Interviewer: What surface does this nanobody cover?

Designer: It covers a largely helical patch of a DUF2511 domain-containing protein from Pseudomonadota, where acidic side chains lie beside hydrophobic ones. All structures and binding outcomes here are computed, not measured.

Interviewer: Here is the target sequence: MKNWFIVLAVACAASPAVAQDFPGAMIADFYMENFSTPKGWTLSYKGNERGTQVFVMDRDLDAFPQPGFLQPIEQLRRVMCGDEALKAMIAAGTIVRVDARDKQDGKTSVTKGPQLTRC

And here is the starting nanobody: QVQLQESGGGLVQAGGSLRLSCAASGRSLSDYTVGWYRQAPGKEREFVATITRRGSTGYADSVKGRFTISRDNAKNTVYLQMNSLKPEDTAVYYCAAIGGKTLLSDYLSGKGVDYWGQGTQVTVSS

Predicted starting complex, target first:
Amino acid sequence: MKNWFIVLAVACAASPAVAQDFPGAMIADFYMENFSTPKGWTLSYKGNERGTQVFVMDRDLDAFPQPGFLQPIEQLRRVMCGDEALKAMIAAGTIVRVDARDKQDGKTSVTKGPQLTRC
Amino acid sequence: QVQLQESGGGLVQAGGSLRLSCAASGRSLSDYTVGWYRQAPGKEREFVATITRRGSTGYADSVKGRFTISRDNAKNTVYLQMNSLKPEDTAVYYCAAIGGKTLLSDYLSGKGVDYWGQGTQVTVSS
């Protein structure tokens, strides 16, 4: 059934975030291409989960034993808050989360990260 | 060392379509993030669309849903398919290539571009 409030949702209160295109895949590629990242880390964009833009940081800790104290969200915060265009997206209300997907001892585990709501 | 040549511009009626091509010589465009920018008379050059080395795309809000950027590495060419054209799309369109590192905000403003094409005129009549 079509929700005829979609036309009214062009008005503000009922317009879901679905109408906004978030360029997450481009941001992930830009990060990987233009910033130094720890070896074995790969950023990808997973999608919009209930209004939160979710990235995944794959970390190959078997091949690249790295200091585990570096937090994926803090690395992404540095990139996004250090760039005026990305900072403006966060200031306009974009919510970002980075989940870690760690490969260690041949096993993969996923840890959900905290939300980034402000710089 | 990279030469970019745009083609496919012209005069079109509103609601029509054009496909711009950006052909490169010298080096493979697969090593570059490529973008389209446009400049209308009396206005600053503005970002239109980009395609990254890995194939992710991005668009200015004014063209989302109407324009599509794509890459054909075998032909060393990037395309901009422009549908549902409006008089406001009238501009000279430039192809640009970035091989070096840059801030996203600099790239979107046209700073940090390594190579520019010569431009192709698009005129949309009502």

Where do they meet?

Designer: In the binder's CDR2 loop, T52 and S56 hydrogen-bond to target D29, while R53 and R54 form salt bridges with target E33 and D29, respectively. In CDR3, L104 rests against target M26, F30 and L86.

Interviewer: The first mutant combines D106Y and Y107L in CDR3, where neither original residue has a steady target contact. What happens?

Designer: The pair is predicted to improve binding and becomes the working design. The pose shifts, L107 meets target F30, and binder R54 gains contact with target E33. Y106 has no steady partner in this pose. Leucine against an aromatic ring may help, but the substitutions cannot be credited separately.

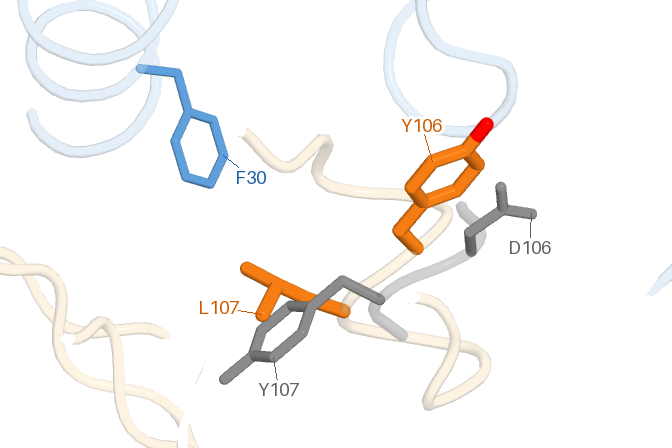
Y107L and D106Y are shown with target F30, the old binder overlaid on the new pose, with old side chains gray, new ones orange and target residues blue. Here and below, any dashes link polar atoms that lie close in one sampled model; only those that persist from model to model count as bonds in the text.

Interviewer: What about L108G, which removes a CDR3 side chain lying against target W4?

Designer: Predicted affinity rises, so it is kept. G108 only grazes target F5, but the binder resettles, bringing L103 to target I27 and D83, and Y106 to target M26. Binder R53 loses its salt bridge. Glycine's flexibility may let its neighbors fit better.

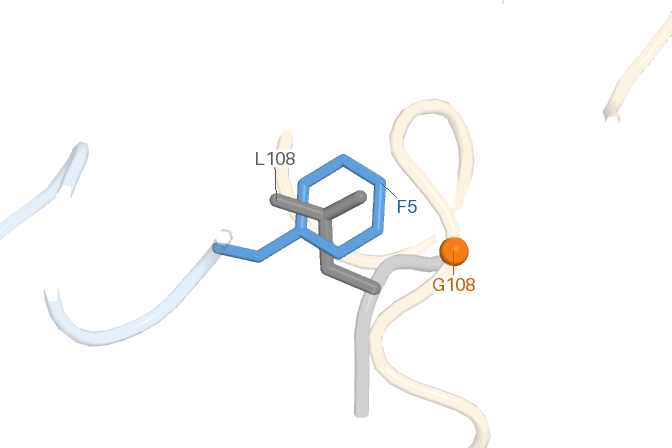
L108G is shown with target F5, the old binder overlaid on the new pose.

Interviewer: In CDR2, S56 touches target A25 and M26 and hydrogen-bonds to D29 and the A25 backbone. How does S56K fare?

Designer: It underperforms badly in silico and is dropped. No reliable placement emerges, so there are no new contacts to interpret. Lysine may be too long for this spot, despite the acid nearby.

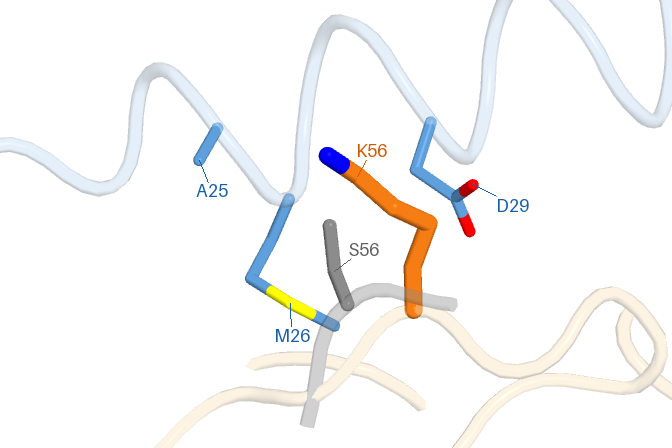
S56K is shown with target A25, M26 and D29.

Interviewer: Next come T33Q in CDR1 and K101V in CDR3. T33 brushes target E33, and K101 brushes target F30 and N34.

Designer: The predicted effect is strongly negative, and neither is kept. In a shifted pose, Q33 grazes target M26 and V101 sits against target N34. Losing a positive charge near an acidic surface might matter, but the contacts offer no clear explanation.

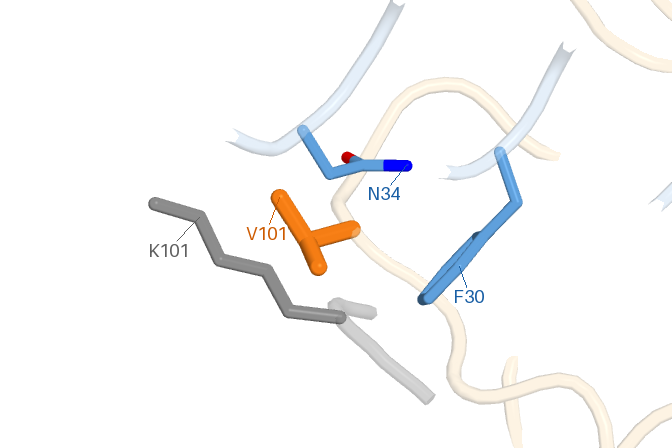
K101V is shown with target F30 and N34.

Interviewer: And G110D, at a CDR3 position without a steady partner?

Designer: Predicted affinity is essentially unchanged, and the working design retains glycine. Aspartate finds no partner either, which may explain the tolerance, although binder S56 loses its hydrogen bond to the target A25 backbone.

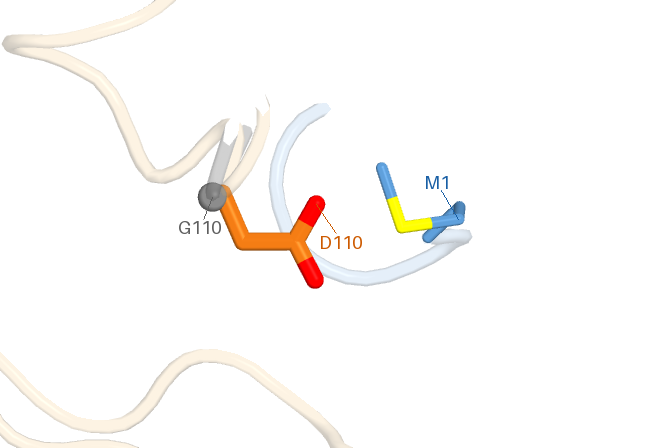
G110D is shown with target M1.

Interviewer: What of K101T with Y106N? K101 skims target F30 and N34, while Y106 by now lies against target M26, F30 and E33 and hydrogen-bonds to E33 and N34.

Designer: Together they are expected to reduce affinity sharply, so both are discarded. T101 hydrogen-bonds to target N34, but N106 holds nothing steadily, and binder L103 leaves target I27 as the pose shifts. Asparagine probably lacks tyrosine's reach and broad surface.

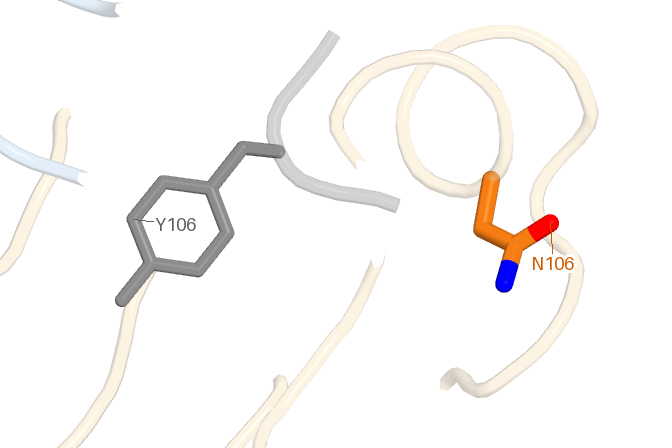
Y106N is shown with the old binder overlaid on the new pose and no target residue near enough to draw.

Interviewer: Another mutant pairs T50Y in CDR2 with T102Y in CDR3. T50 contacts target M26, and T102 just reaches target F30 and D83.

Designer: Predicted affinity falls steeply, and the threonines stay. The binder adopts a different pose, with Y50 against target A25 and M26, hydrogen-bonded to the M26 backbone, and Y102 grazing M26. The added rings may not fit the previous arrangement, so new local contacts need not mean a better interface.

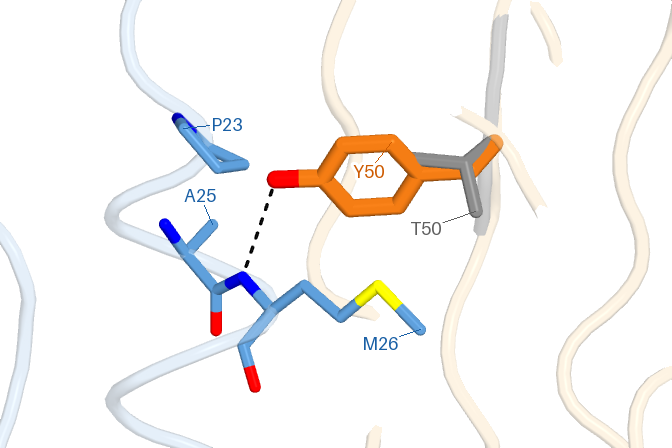
T50Y is shown with target P23, A25 and M26, the old binder overlaid on the new pose.

Interviewer: How about Y106D with L107I? Y106 spans target M26, F30, E33 and N34, and L107 touches target F5, P23 and M26.

Designer: This is predicted to impair binding severely and is set aside. The pose shifts, and neither new residue keeps a steady contact. Aspartate removes the ring and may be repelled by target E33, though isoleucine's different branching could also contribute.

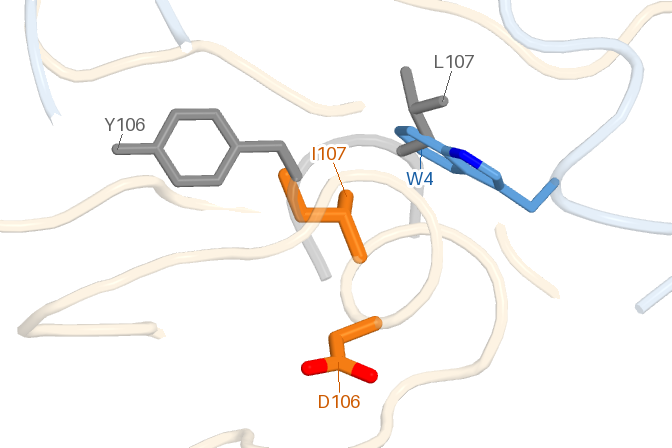
Y106D and L107I are shown with target W4, the old binder overlaid on the new pose.

Interviewer: What does T102R do alone, given threonine's faint contact with target F30 and D83?

Designer: It greatly underperforms the working design in silico. Arginine merely brushes target F30 and forms no salt bridge with D83. Binder Y106 loses its F30 contact and its hydrogen bonds, suggesting that bulk at 102 displaces the loop.

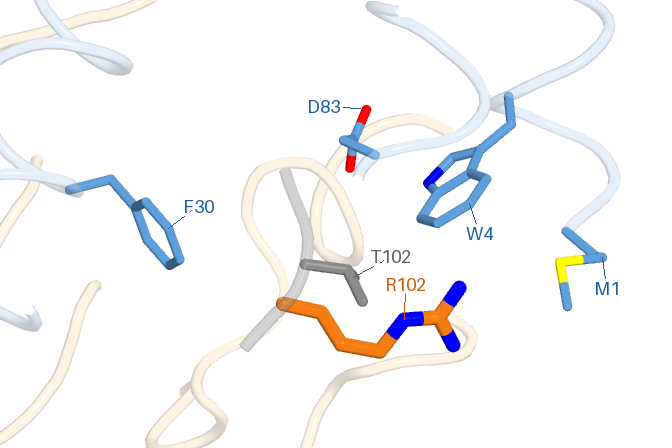
T102R is shown with target M1, W4, F30 and D83.

Interviewer: Consider R53S with Y106E. Both original residues touch and hydrogen-bond to target E33, and Y106 also engages target M26, F30 and N34.

Designer: Predicted affinity falls a long way, so neither carries forward. In a different pose, S53 still hydrogen-bonds to target E33, but E106 has no lasting contact. An acid seems a poor replacement for a ring here, though the lost arginine may matter too.

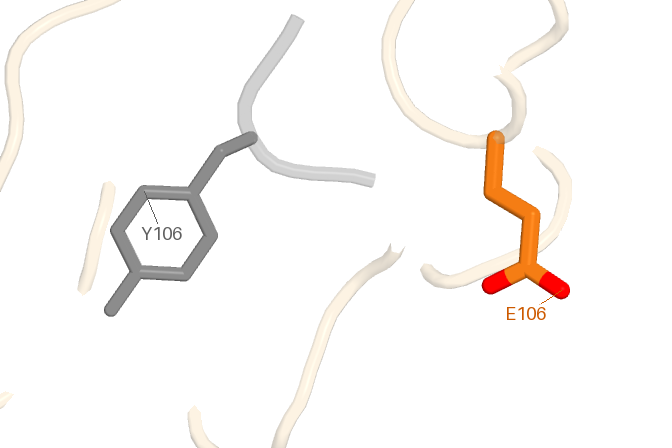
Y106E is shown with the old binder overlaid on the new pose and no target residue within drawing range.

Interviewer: And T52R with L107V? T52 touches target M26 and hydrogen-bonds to D29, while L107 lies against target F5, P23 and M26.

Designer: The predicted effect is negative, and the working design stands. R52 reaches across target M26, D29 and F30 and forms a salt bridge with E33. However, V107 loses steady contact, and binder L103 and L104 leave target I27 and A85. The disturbance to CDR3 may outweigh the new charge pair.

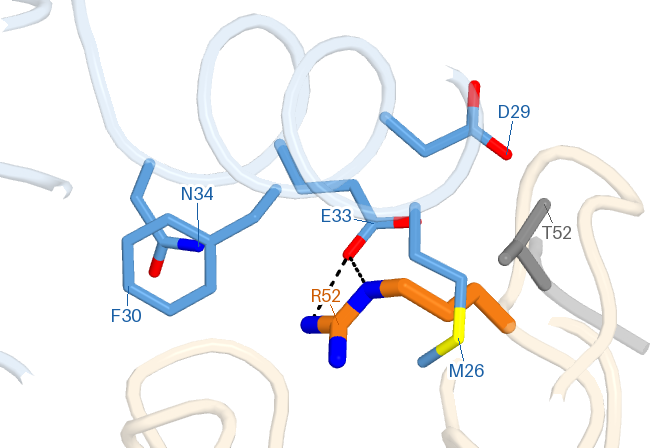
T52R is shown with target M26, D29, F30, E33 and N34.

Interviewer: What if that threonine, beside target M26 and D29, changes alone through T52N?

Designer: That is expected to reduce affinity greatly, and T52 stays. The binder has no dependable modelled position. Asparagine can hydrogen-bond too, so threonine's compact pairing of hydroxyl and methyl may be what suits this site.

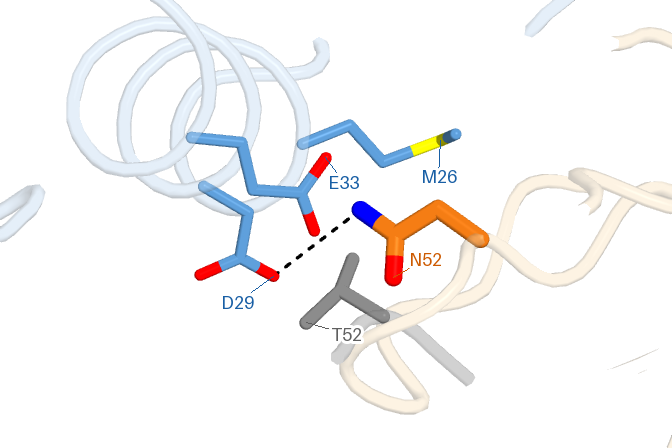
T52N is shown with target M26, D29 and E33.

Interviewer: In CDR3, S109 lightly contacts target N3 and F5. What follows from S109I?

Designer: It is predicted to impair binding substantially and is dropped. Isoleucine meets target P16 as the pose shifts, and binder R53 regains its salt bridge with target E33. Those gains do not explain the decline.

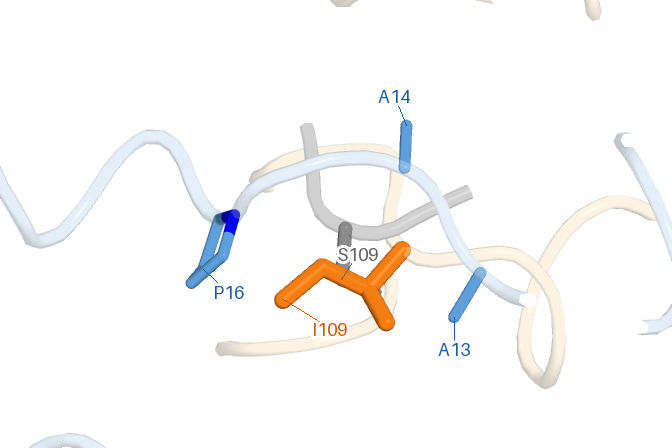
S109I is shown with target A13, A14 and P16, the old binder overlaid on the new pose.

Interviewer: How about S56T with S109A, changing the serine at target A25, M26 and D29 and the one near target N3 and F5?

Designer: The mutant underperforms in silico, so both serines remain. T56 still touches target A25 and M26 and hydrogen-bonds to D29, but the hydrogen bonds involving backbone atoms disappear. A109 has no steady partner. The extra methyl at 56 may disturb a close fit, though its effect is not isolated.

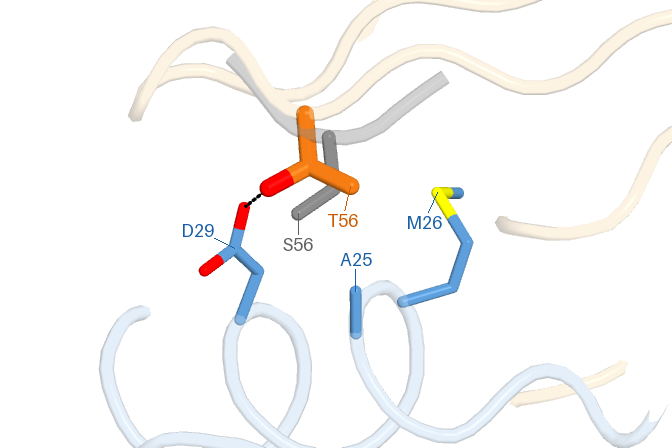
S56T is shown with target A25, M26 and D29.

Interviewer: Y106L changes only the tyrosine that engages target M26, F30, E33 and N34. What is the result?

Designer: Predicted affinity falls sharply, and tyrosine is retained. No convincing bound arrangement appears. Hydrophobicity alone seems insufficient here, since leucine offers neither a flat ring nor a hydroxyl.

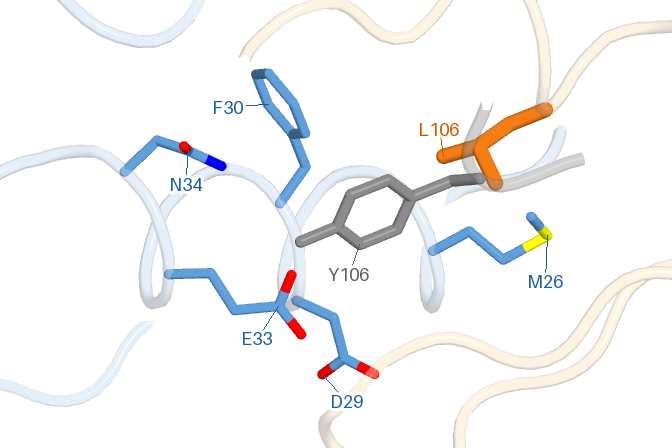
Y106L is shown with target M26, D29, F30, E33 and N34.

Interviewer: In CDR3, L103 touches target I27, A85 and L86, and its backbone hydrogen-bonds to target D83. What about L103F?

Designer: It is expected to enhance affinity and joins the working design. In a shifted pose, F103 keeps that hydrogen bond and nestles among target P23, M26, I27, F30 and L86, while binder L107 gives up P23. The larger ring probably fills this hydrophobic patch more completely.

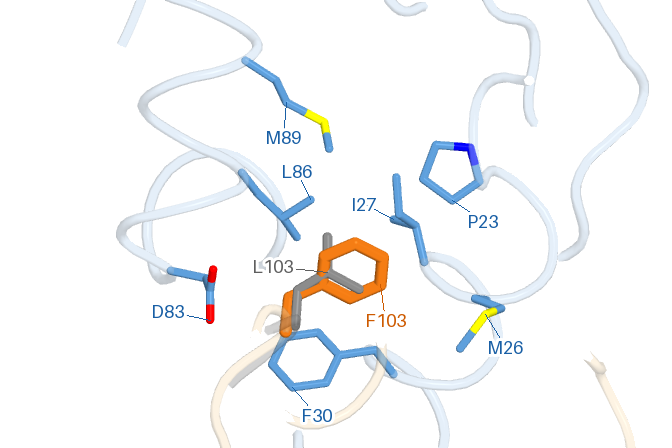
L103F is shown with target P23, M26, I27, F30, D83, L86 and M89.

Interviewer: What of G58F in CDR2 with G110Y in CDR3? G58 hardly reaches target M26, and G110 has no steady contact.

Designer: The predicted effect is positive, and both are kept. F58 lies against target M26, which binder T50 and S56 release as the pose shifts. Y110 finds no steady partner. The ring at 58 may cover the methionine better, but neither substitution is assessed alone.

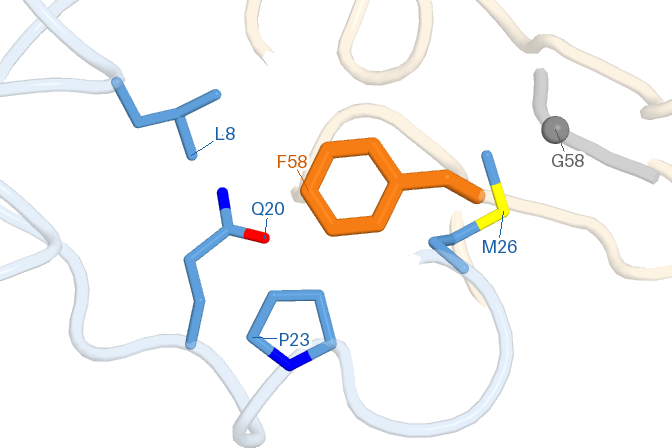
G58F is shown with target L8, Q20, P23 and M26.

Interviewer: And T52K with F103I? T52 contacts target M26 and D29, and F103 occupies the hydrophobic patch around target I27 and F30.

Designer: The pair is predicted to impair binding heavily, and neither is adopted. The pose is too uncertain to assign contacts. Lysine may crowd CDR2, and isoleucine may underfill the patch, but their shares are unknown.

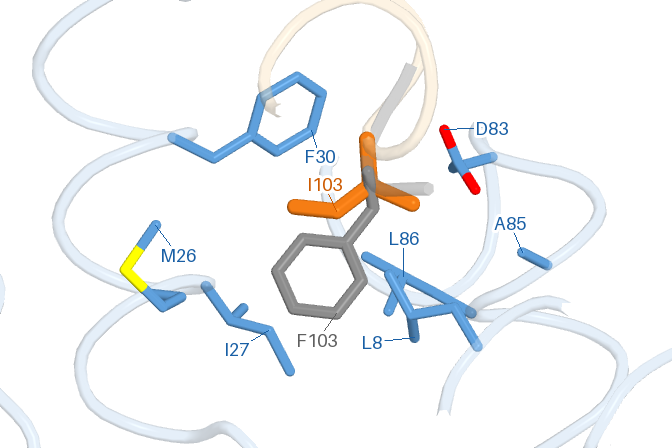
F103I is shown with target L8, M26, I27, F30, D83, A85 and L86.

Interviewer: Which design is best overall?

Designer: The one carrying G58F, L103F, D106Y, Y107L, L108G and G110Y. It far outperforms the starting nanobody in silico, with a confidently predicted interface.

Its sequence is: QVQLQESGGGLVQAGGSLRLSCAASGRSLSDYTVGWYRQAPGKEREFVATITRRGSTFYADSVKGRFTISRDNAKNTVYLQMNSLKPEDTAVYYCAAIGGKTFLSYLGSYKGVDYWGQGTQVTVSS

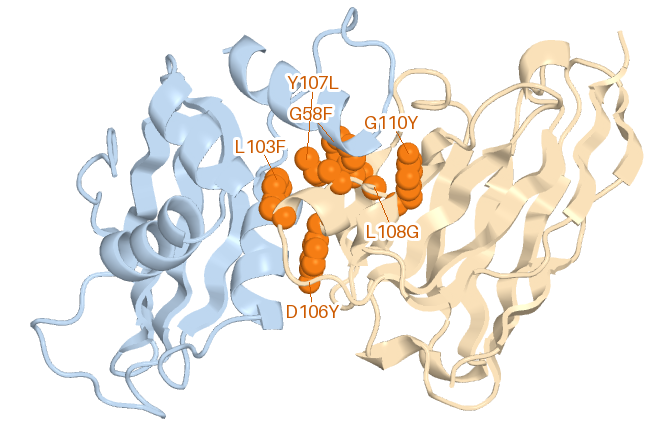
The final complex is shown with the target pale blue, the binder pale orange and side chains that differ from the start as orange spheres.

Interviewer: So what does this target want from a binder?

Designer: The predictions favor hydrophobic coverage around target M26 and F30, with polar partners for D29 and E33. In CDR3, that means phenylalanine at 103 and tyrosine at 106, which combines ring contact with hydrogen bonds to target E33 and N34. L104 covers target V7, A11 and A85, L107 meets target L8 and M26, and glycine is preferred over leucine at 108.

In CDR2, they favor small hydroxyl side chains, T52 and S56, at target D29. R53 engages target E33, R54 forms a salt bridge with target D29, and F58 covers target M26. Framework residues D61 and K64 add polar contacts with target Q20 and D21.

They argue against larger residues at binder positions 52, 56, 102 and 109, and against trading Y106 for an acidic, small polar or aliphatic side chain. Even on this acidic surface, added positive charge is disfavored at 52, 56 and 102, where fit appears to matter more.